# Reshaping a minibinder against hemerythrin

The starting design was a 64-residue helical minibinder against hemerythrin, an iron-based oxygen carrier from sipunculid worms. Every structure and outcome here is an in silico prediction, with nothing measured.

Target sequence: GFPVPDPFIWDASFKTFYDDLDNQHKQLFQAILTQGNVGGATAGDNAYACLVAHFLFEEAAMQVAKYGGYGAHKAAHEEFLGKVKGGSADAAYCKDWLTQHIKTIDFKYKGKL

Starting binder: MDSFVEFFRELVEKFASGSGSKEDLVSKMKELLSEISDDNYSGFSEAVKDAFQSMLDLLIRSSN

Computed backbone of the complex, before any changes:
Amino acid sequence: GFPVPDPFIWDASFKTFYDDLDNQHKQLFQAILTQGNVGGATAGDNAYACLVAHFLFEEAAMQVAKYGGYGAHKAAHEEFLGKVKGGSADAAYCKDWLTQHIKTIDFKYKGKL
Amino acid sequence: MDSFVEFFRELVEKFASGSGSKEDLVSKMKELLSEISDDNYSGFSEAVKDAFQSMLDLLIRSSN
């Protein structure tokens, strides 16, 4: 898999080249870094809200563009959110998931949104 | 958050499918964003509010 930044700070290797998406990714990196995880009822409430808002925007962009990978991409978001809500997504898991998700699944939409 | 998200997804689906008027859908999305600002979702960060604003901006520019 791709290396997880340590400290967990966004860098140019994560660029999708869509300003709105790249800015939201930077905000997710900071939320995870600041809060230490995004799961649970109390500790991750703001980071969870950031994730949901970001996923909603990304999915909307895919729908508007009629991107063919939308269904599979949304399913990956739902699977991750299920782990976060279920309390099984600690900080290390979330950092790894976001790193892999951006560089594998998100990168598939480059030039197509 | 869950009911807000579901309602917003419905608006995006209608927009993407060409269902309903563009102006009406944009107006409803503006109402939704106003609810976030009016403390109905107090505790949302500026990052969350910015993401929802970006969704509105996306829909406006993609209709051209």

The binder lay on the target with its first and third helices. From helix 1, Val5, Phe8 and Arg9 gathered around the target's Leu56. Along helix 3, Val48, Ala51, Phe52, Ser54, Met55 and Leu58 covered a mostly nonpolar stretch of the target, from Ala49 to Ala61. Salt bridges and hydrogen bonds dotted the edges.

## 1. Phe52Trp + Ser54Met

In helix 3, Phe52 rested on the target's Ala53 and Leu56, and Ser54 on its Phe57. The double mutant underperformed the start in silico. It had no reliable pose, so crowding by either larger side chain is only a guess.

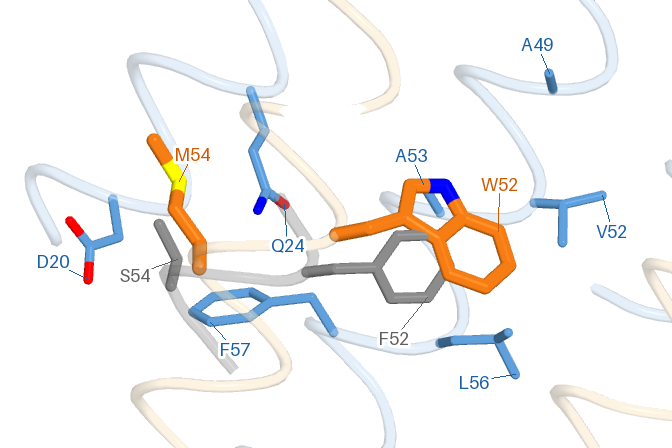
Phe52Trp and Ser54Met, with old side chains gray, new ones orange and target residues, including Ala53, Leu56 and Phe57, blue. Dashes in these pictures mark polar contacts in a single prediction; the text goes by what most predictions agree on, which may be fewer bonds.

## 2. Ser45Met + Ala47Arg

The binder's loop residue Ser45 hydrogen-bonded to target Asn46, while Ala47, in helix 3, touched target Gln27. Replacing both was predicted to be very harmful. No convincing complex emerged; the missing hydroxyl or the bulky arginine could have been responsible.

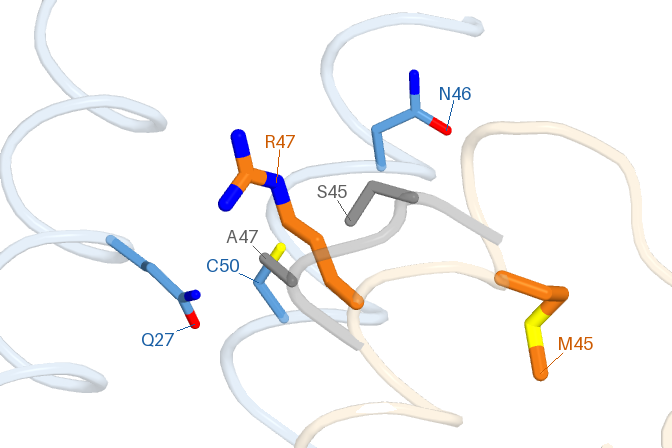
Ser45Met and Ala47Arg beside target Gln27, Asn46 and Cys50.

## 3. Phe52Asn

This mutation put a small amide in place of the ring lying on target Ala53 and Leu56. The design fell far below the running best in silico. Its placement was uncertain, but asparagine is probably a poor cover for such a greasy patch.

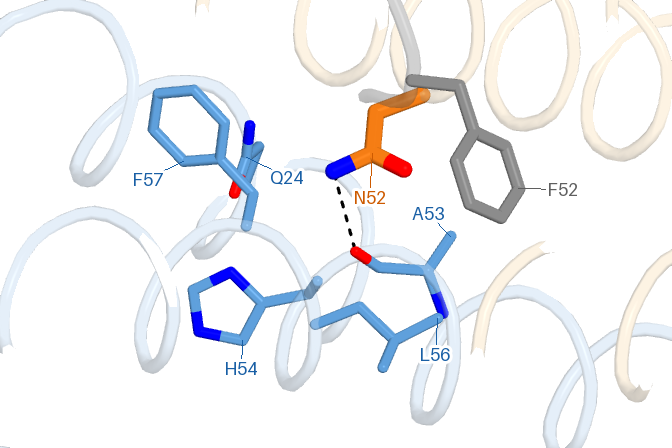
Phe52Asn with target Ala53, Leu56 and Phe57.

## 4. Leu58Ile + Leu59Ile

Late in helix 3, Leu58 sat against target Phe57, Ala60 and Ala61, and Leu59 only grazed Val64. The pair of mutations was predicted to be harmful.

Ile58 kept target Phe57 and reached Val64 but left both alanines, while Ile59 made no lasting contact. Elsewhere, the binder's Ser45 lost its hydrogen bond and Arg9 gained a salt bridge to target Glu78. Branching near the backbone may have altered how the helix sat, though neither mutation was tested alone.

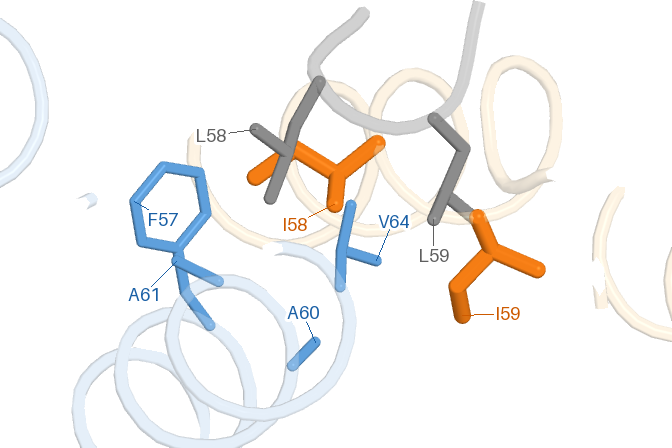
Leu58Ile and Leu59Ile facing target Phe57, Ala60, Ala61 and Val64.

## 5. Phe15Val + Asp50Asn

Phe15, in helix 1, leaned on target Val64, and Asp50, in helix 3, brushed target Gln27. The changes were predicted to be harmless but brought no gain. Both new residues only skimmed those partners, suggesting that neither the ring nor the charge was essential.

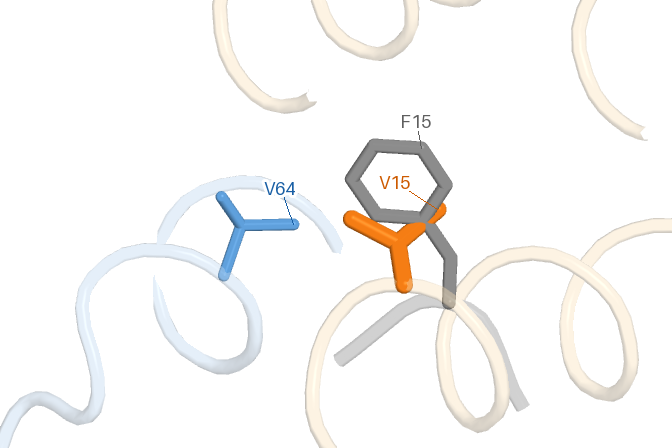
Phe15Val next to target Val64.

## 6. Ser54Tyr

The small serine against target Phe57 became a tyrosine. This design underperformed badly in silico and yielded no trustworthy pose. Aromatic rings can stack well, but there may be no room for a broad, rigid one here.

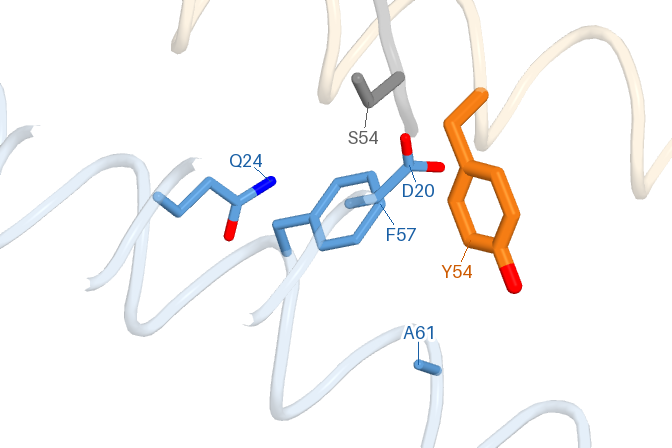
Ser54Tyr among target Asp20, Gln24, Phe57 and Ala61.

## 7. Val5Leu

Early in helix 1, Val5 touched target Val52 and Leu56. With leucine there, predicted binding was essentially unchanged. Leu5 held on to Val52 and traded Leu56 for the target's Ala49, apparently an even exchange.

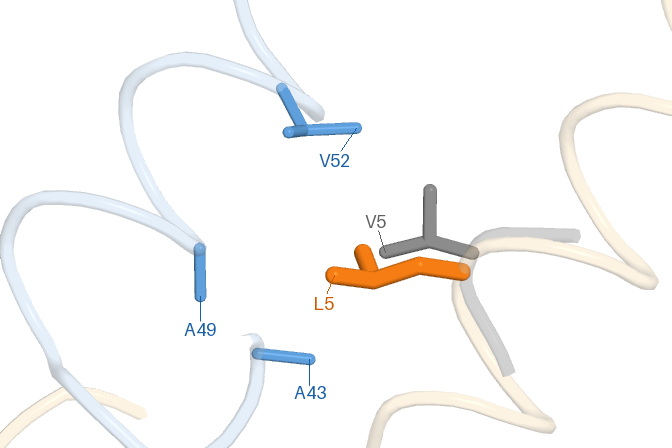
Val5Leu near target Ala43, Ala49 and Val52, with the old binder laid onto the new pose.

## 8. Met55Trp

Met55, midway along helix 3, lay across target Leu56 and Phe57. Tryptophan was predicted to be severely harmful. The complex could not be placed with confidence; the large indole may have held the helix off the target.

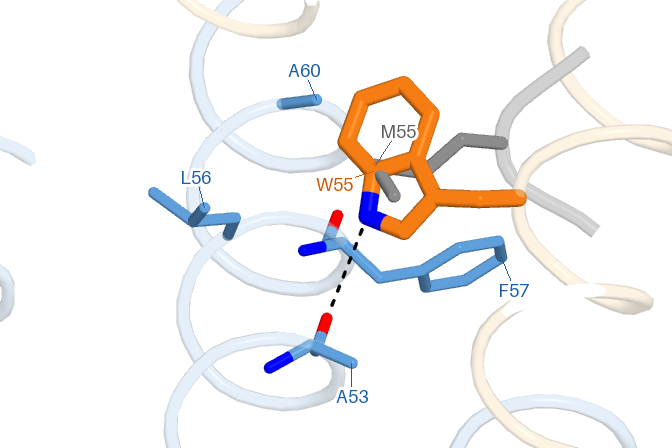
Met55Trp with target Ala53, Leu56, Phe57 and Ala60.

## 9. Ala16Leu + Ser54Lys

Ala16, in helix 1, touched target Gln63 and made a backbone hydrogen bond with Lys66, while Ser54 met target Phe57. The combination outperformed the start in silico and became the running best.

Leu16 lost the hydrogen bond but covered target Ala60 as well as Gln63. Lys54 stayed on Phe57 and reached target Asp20, though without a salt bridge. Unlike tyrosine, a flexible chain with a charged tip may suit this border between nonpolar and acidic surface. Either mutation, or both, could explain the gain.

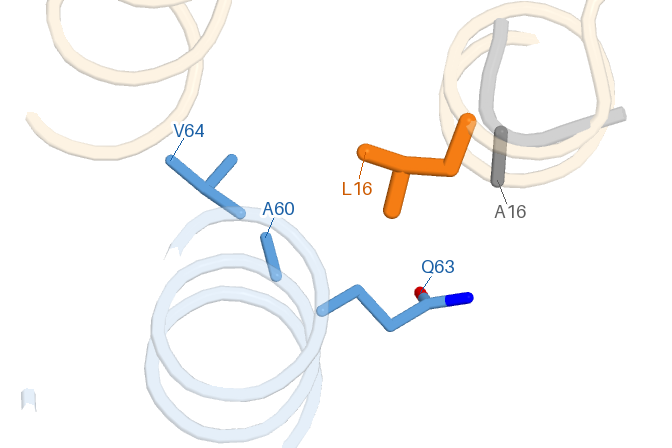
Ala16Leu by target Ala60, Gln63 and Val64, with the old binder laid onto the new pose.

## 10. Gly43Asn

Gly43, in the loop before helix 3, had only glancing contact with target Asn46. Asparagine was predicted to be neutral and was not kept. It hydrogen-bonded to target Asp45, and helix 1 picked up contacts with target Tyr48 and Ala49. Hydrogen bonds at the rim may add little because water competes for them.

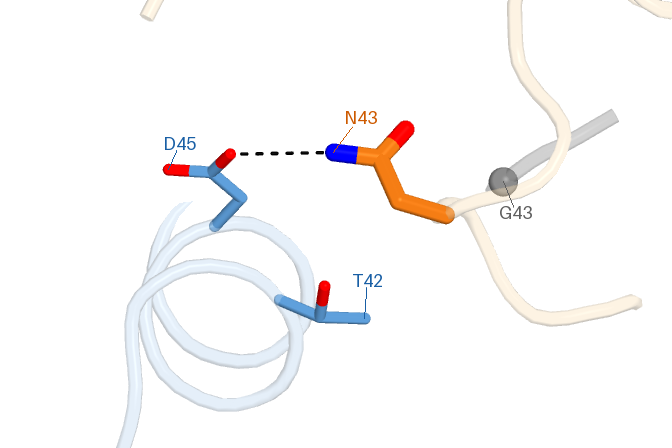
Gly43Asn near target Thr42 and Asp45.

## 11. Met55Thr

The methionine spanning target Leu56 and Phe57 was shortened to threonine. In silico, this design outperformed the running best by a wide margin and replaced it.

Of those two residues, Thr55 touched only Phe57. However, the binder's Phe8 and Phe52 regained contact with target Leu56, which they had made at the start, and Leu58 extended to target Val64. A compact residue probably let its neighbors settle closer, which also fits the tryptophan result.

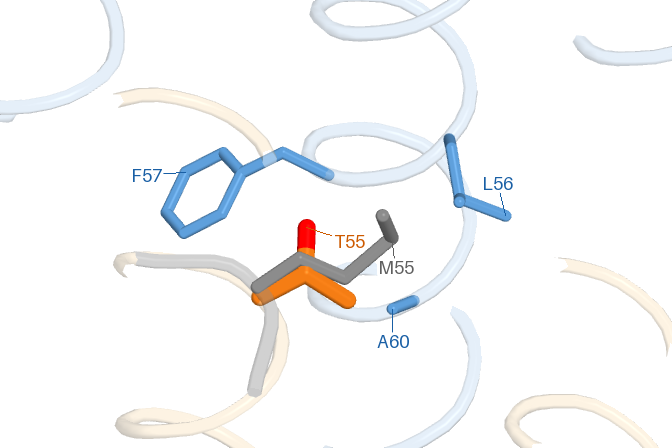
Met55Thr opposite target Leu56, Phe57 and Ala60.

## 12. Leu58Phe

Leu58 now contacted target Phe57, Ala60, Ala61 and Val64. Phenylalanine in its place underperformed sharply in silico. The ring kept the last three but lost Phe57, and the binder's Glu13 came near the like-charged target Glu78. Together with the isoleucine design, this suggests that the site favors leucine's particular shape.

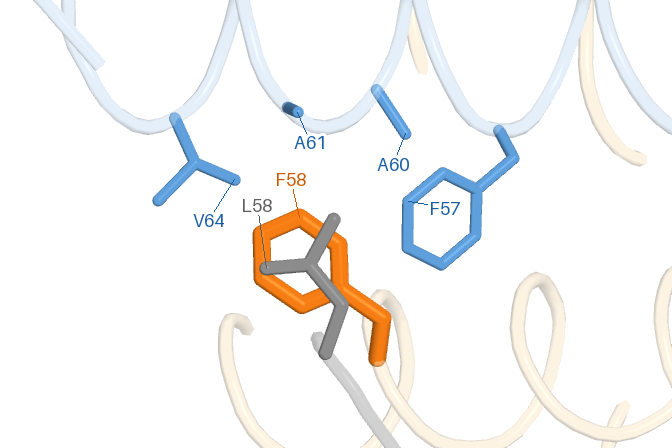
Leu58Phe against target Phe57, Ala60, Ala61 and Val64.

## 13. Val5Ile

In the running best, Val5 rested on target Val52 alone. Isoleucine was predicted to be helpful and was carried forward. It retained Val52 and added Ala43 in a target loop. Keeping valine's branch while adding a carbon may have extended its reach in a way leucine did not, although leucine was tried in an earlier background.

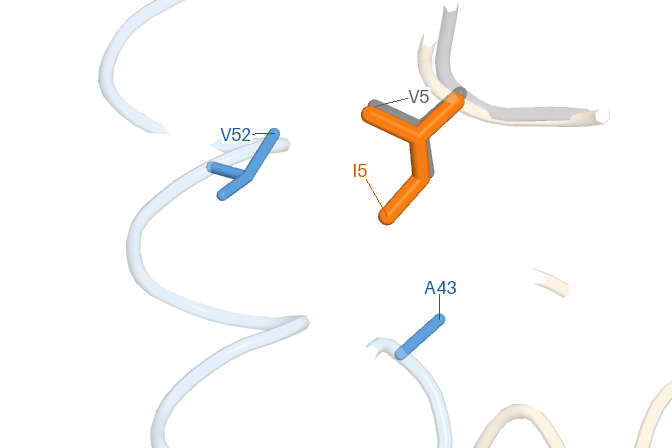
Val5Ile with target Ala43 and Val52.

## 14. Phe8Tyr

Phe8, in helix 1, lay on target Leu56. Adding a hydroxyl made no real difference in silico, so phenylalanine stayed. Tyr8 touched the same leucine, implying that the shared ring did the work.

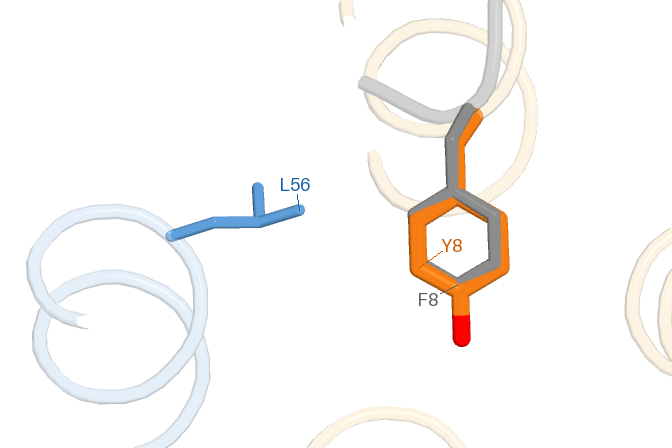
Phe8Tyr beside target Leu56.

## 15. Glu13Asn + Ala51Thr

Glu13, in helix 1, hardly reached target Lys74, and Ala51, in helix 3, sat on target Ala53. The design came out level with the running best in silico and was set aside.

Asn13 hydrogen-bonded to Lys74, Thr51 added target Gln24, and helix 1 gained contacts around target Tyr48. Meanwhile, the binder's Phe52 slipped off target Leu56 and its Leu58 off Phe57, so gains and losses may have canceled.

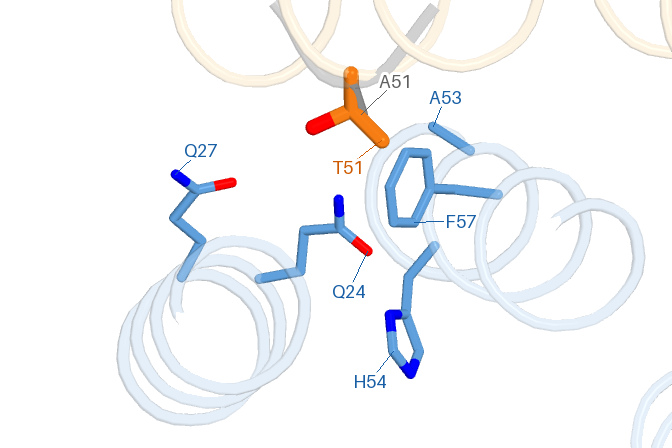
Ala51Thr near target Gln24, Ala53 and Phe57.

## 16. Leu32Ala

Leu32, in helix 2, had no stable contact with the target. Trimming it was predicted to be harmless, with no benefit to warrant keeping it. Alanine likewise stayed clear of the interface, which probably explains the indifference.

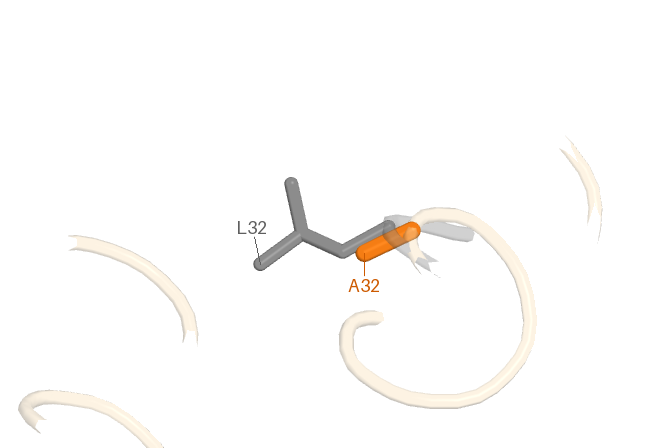
Leu32Ala, with no target residue close enough to be drawn.

## What this target wants

The best binder was design 13, carrying Val5Ile + Ala16Leu + Ser54Lys + Met55Thr. It far outperformed the start in silico, with a confidently modelled interface.

Final binder: MDSFIEFFRELVEKFLSGSGSKEDLVSKMKELLSEISDDNYSGFSEAVKDAFQKTLDLLIRSSN

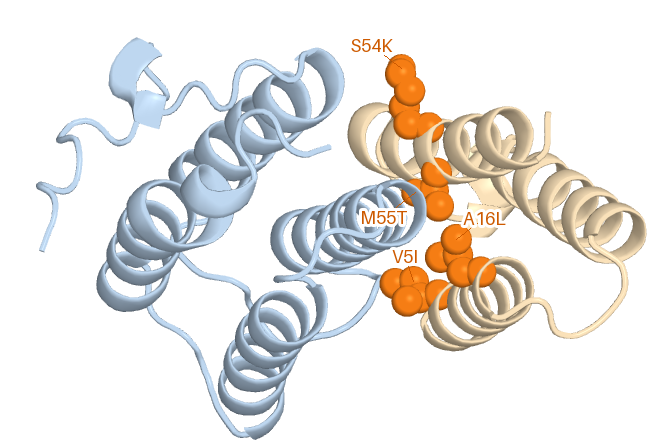
The final complex, with the target pale blue, the binder pale orange and side chains that differ from the start as orange spheres.

The predictions favored close nonpolar coverage of the target's Ala53, Leu56, Phe57 and Ala60. On binder helix 3, that meant phenylalanine at 52, compact threonine at 55 and leucine at 58. On helix 1, they favored isoleucine at 5, reaching target Ala43 and Val52, and accepted either phenylalanine or tyrosine at 8. Leucine at 16 and flexible lysine at 54 were favored as a pair.

They disfavored large rings at binder positions 54, 55 and 58, a small polar residue at 52, and replacing Ser45 and Ala47 together with long side chains. Extra hydrogen bonds at the rim brought no predicted gain, while the largest improvement came from making one central side chain smaller.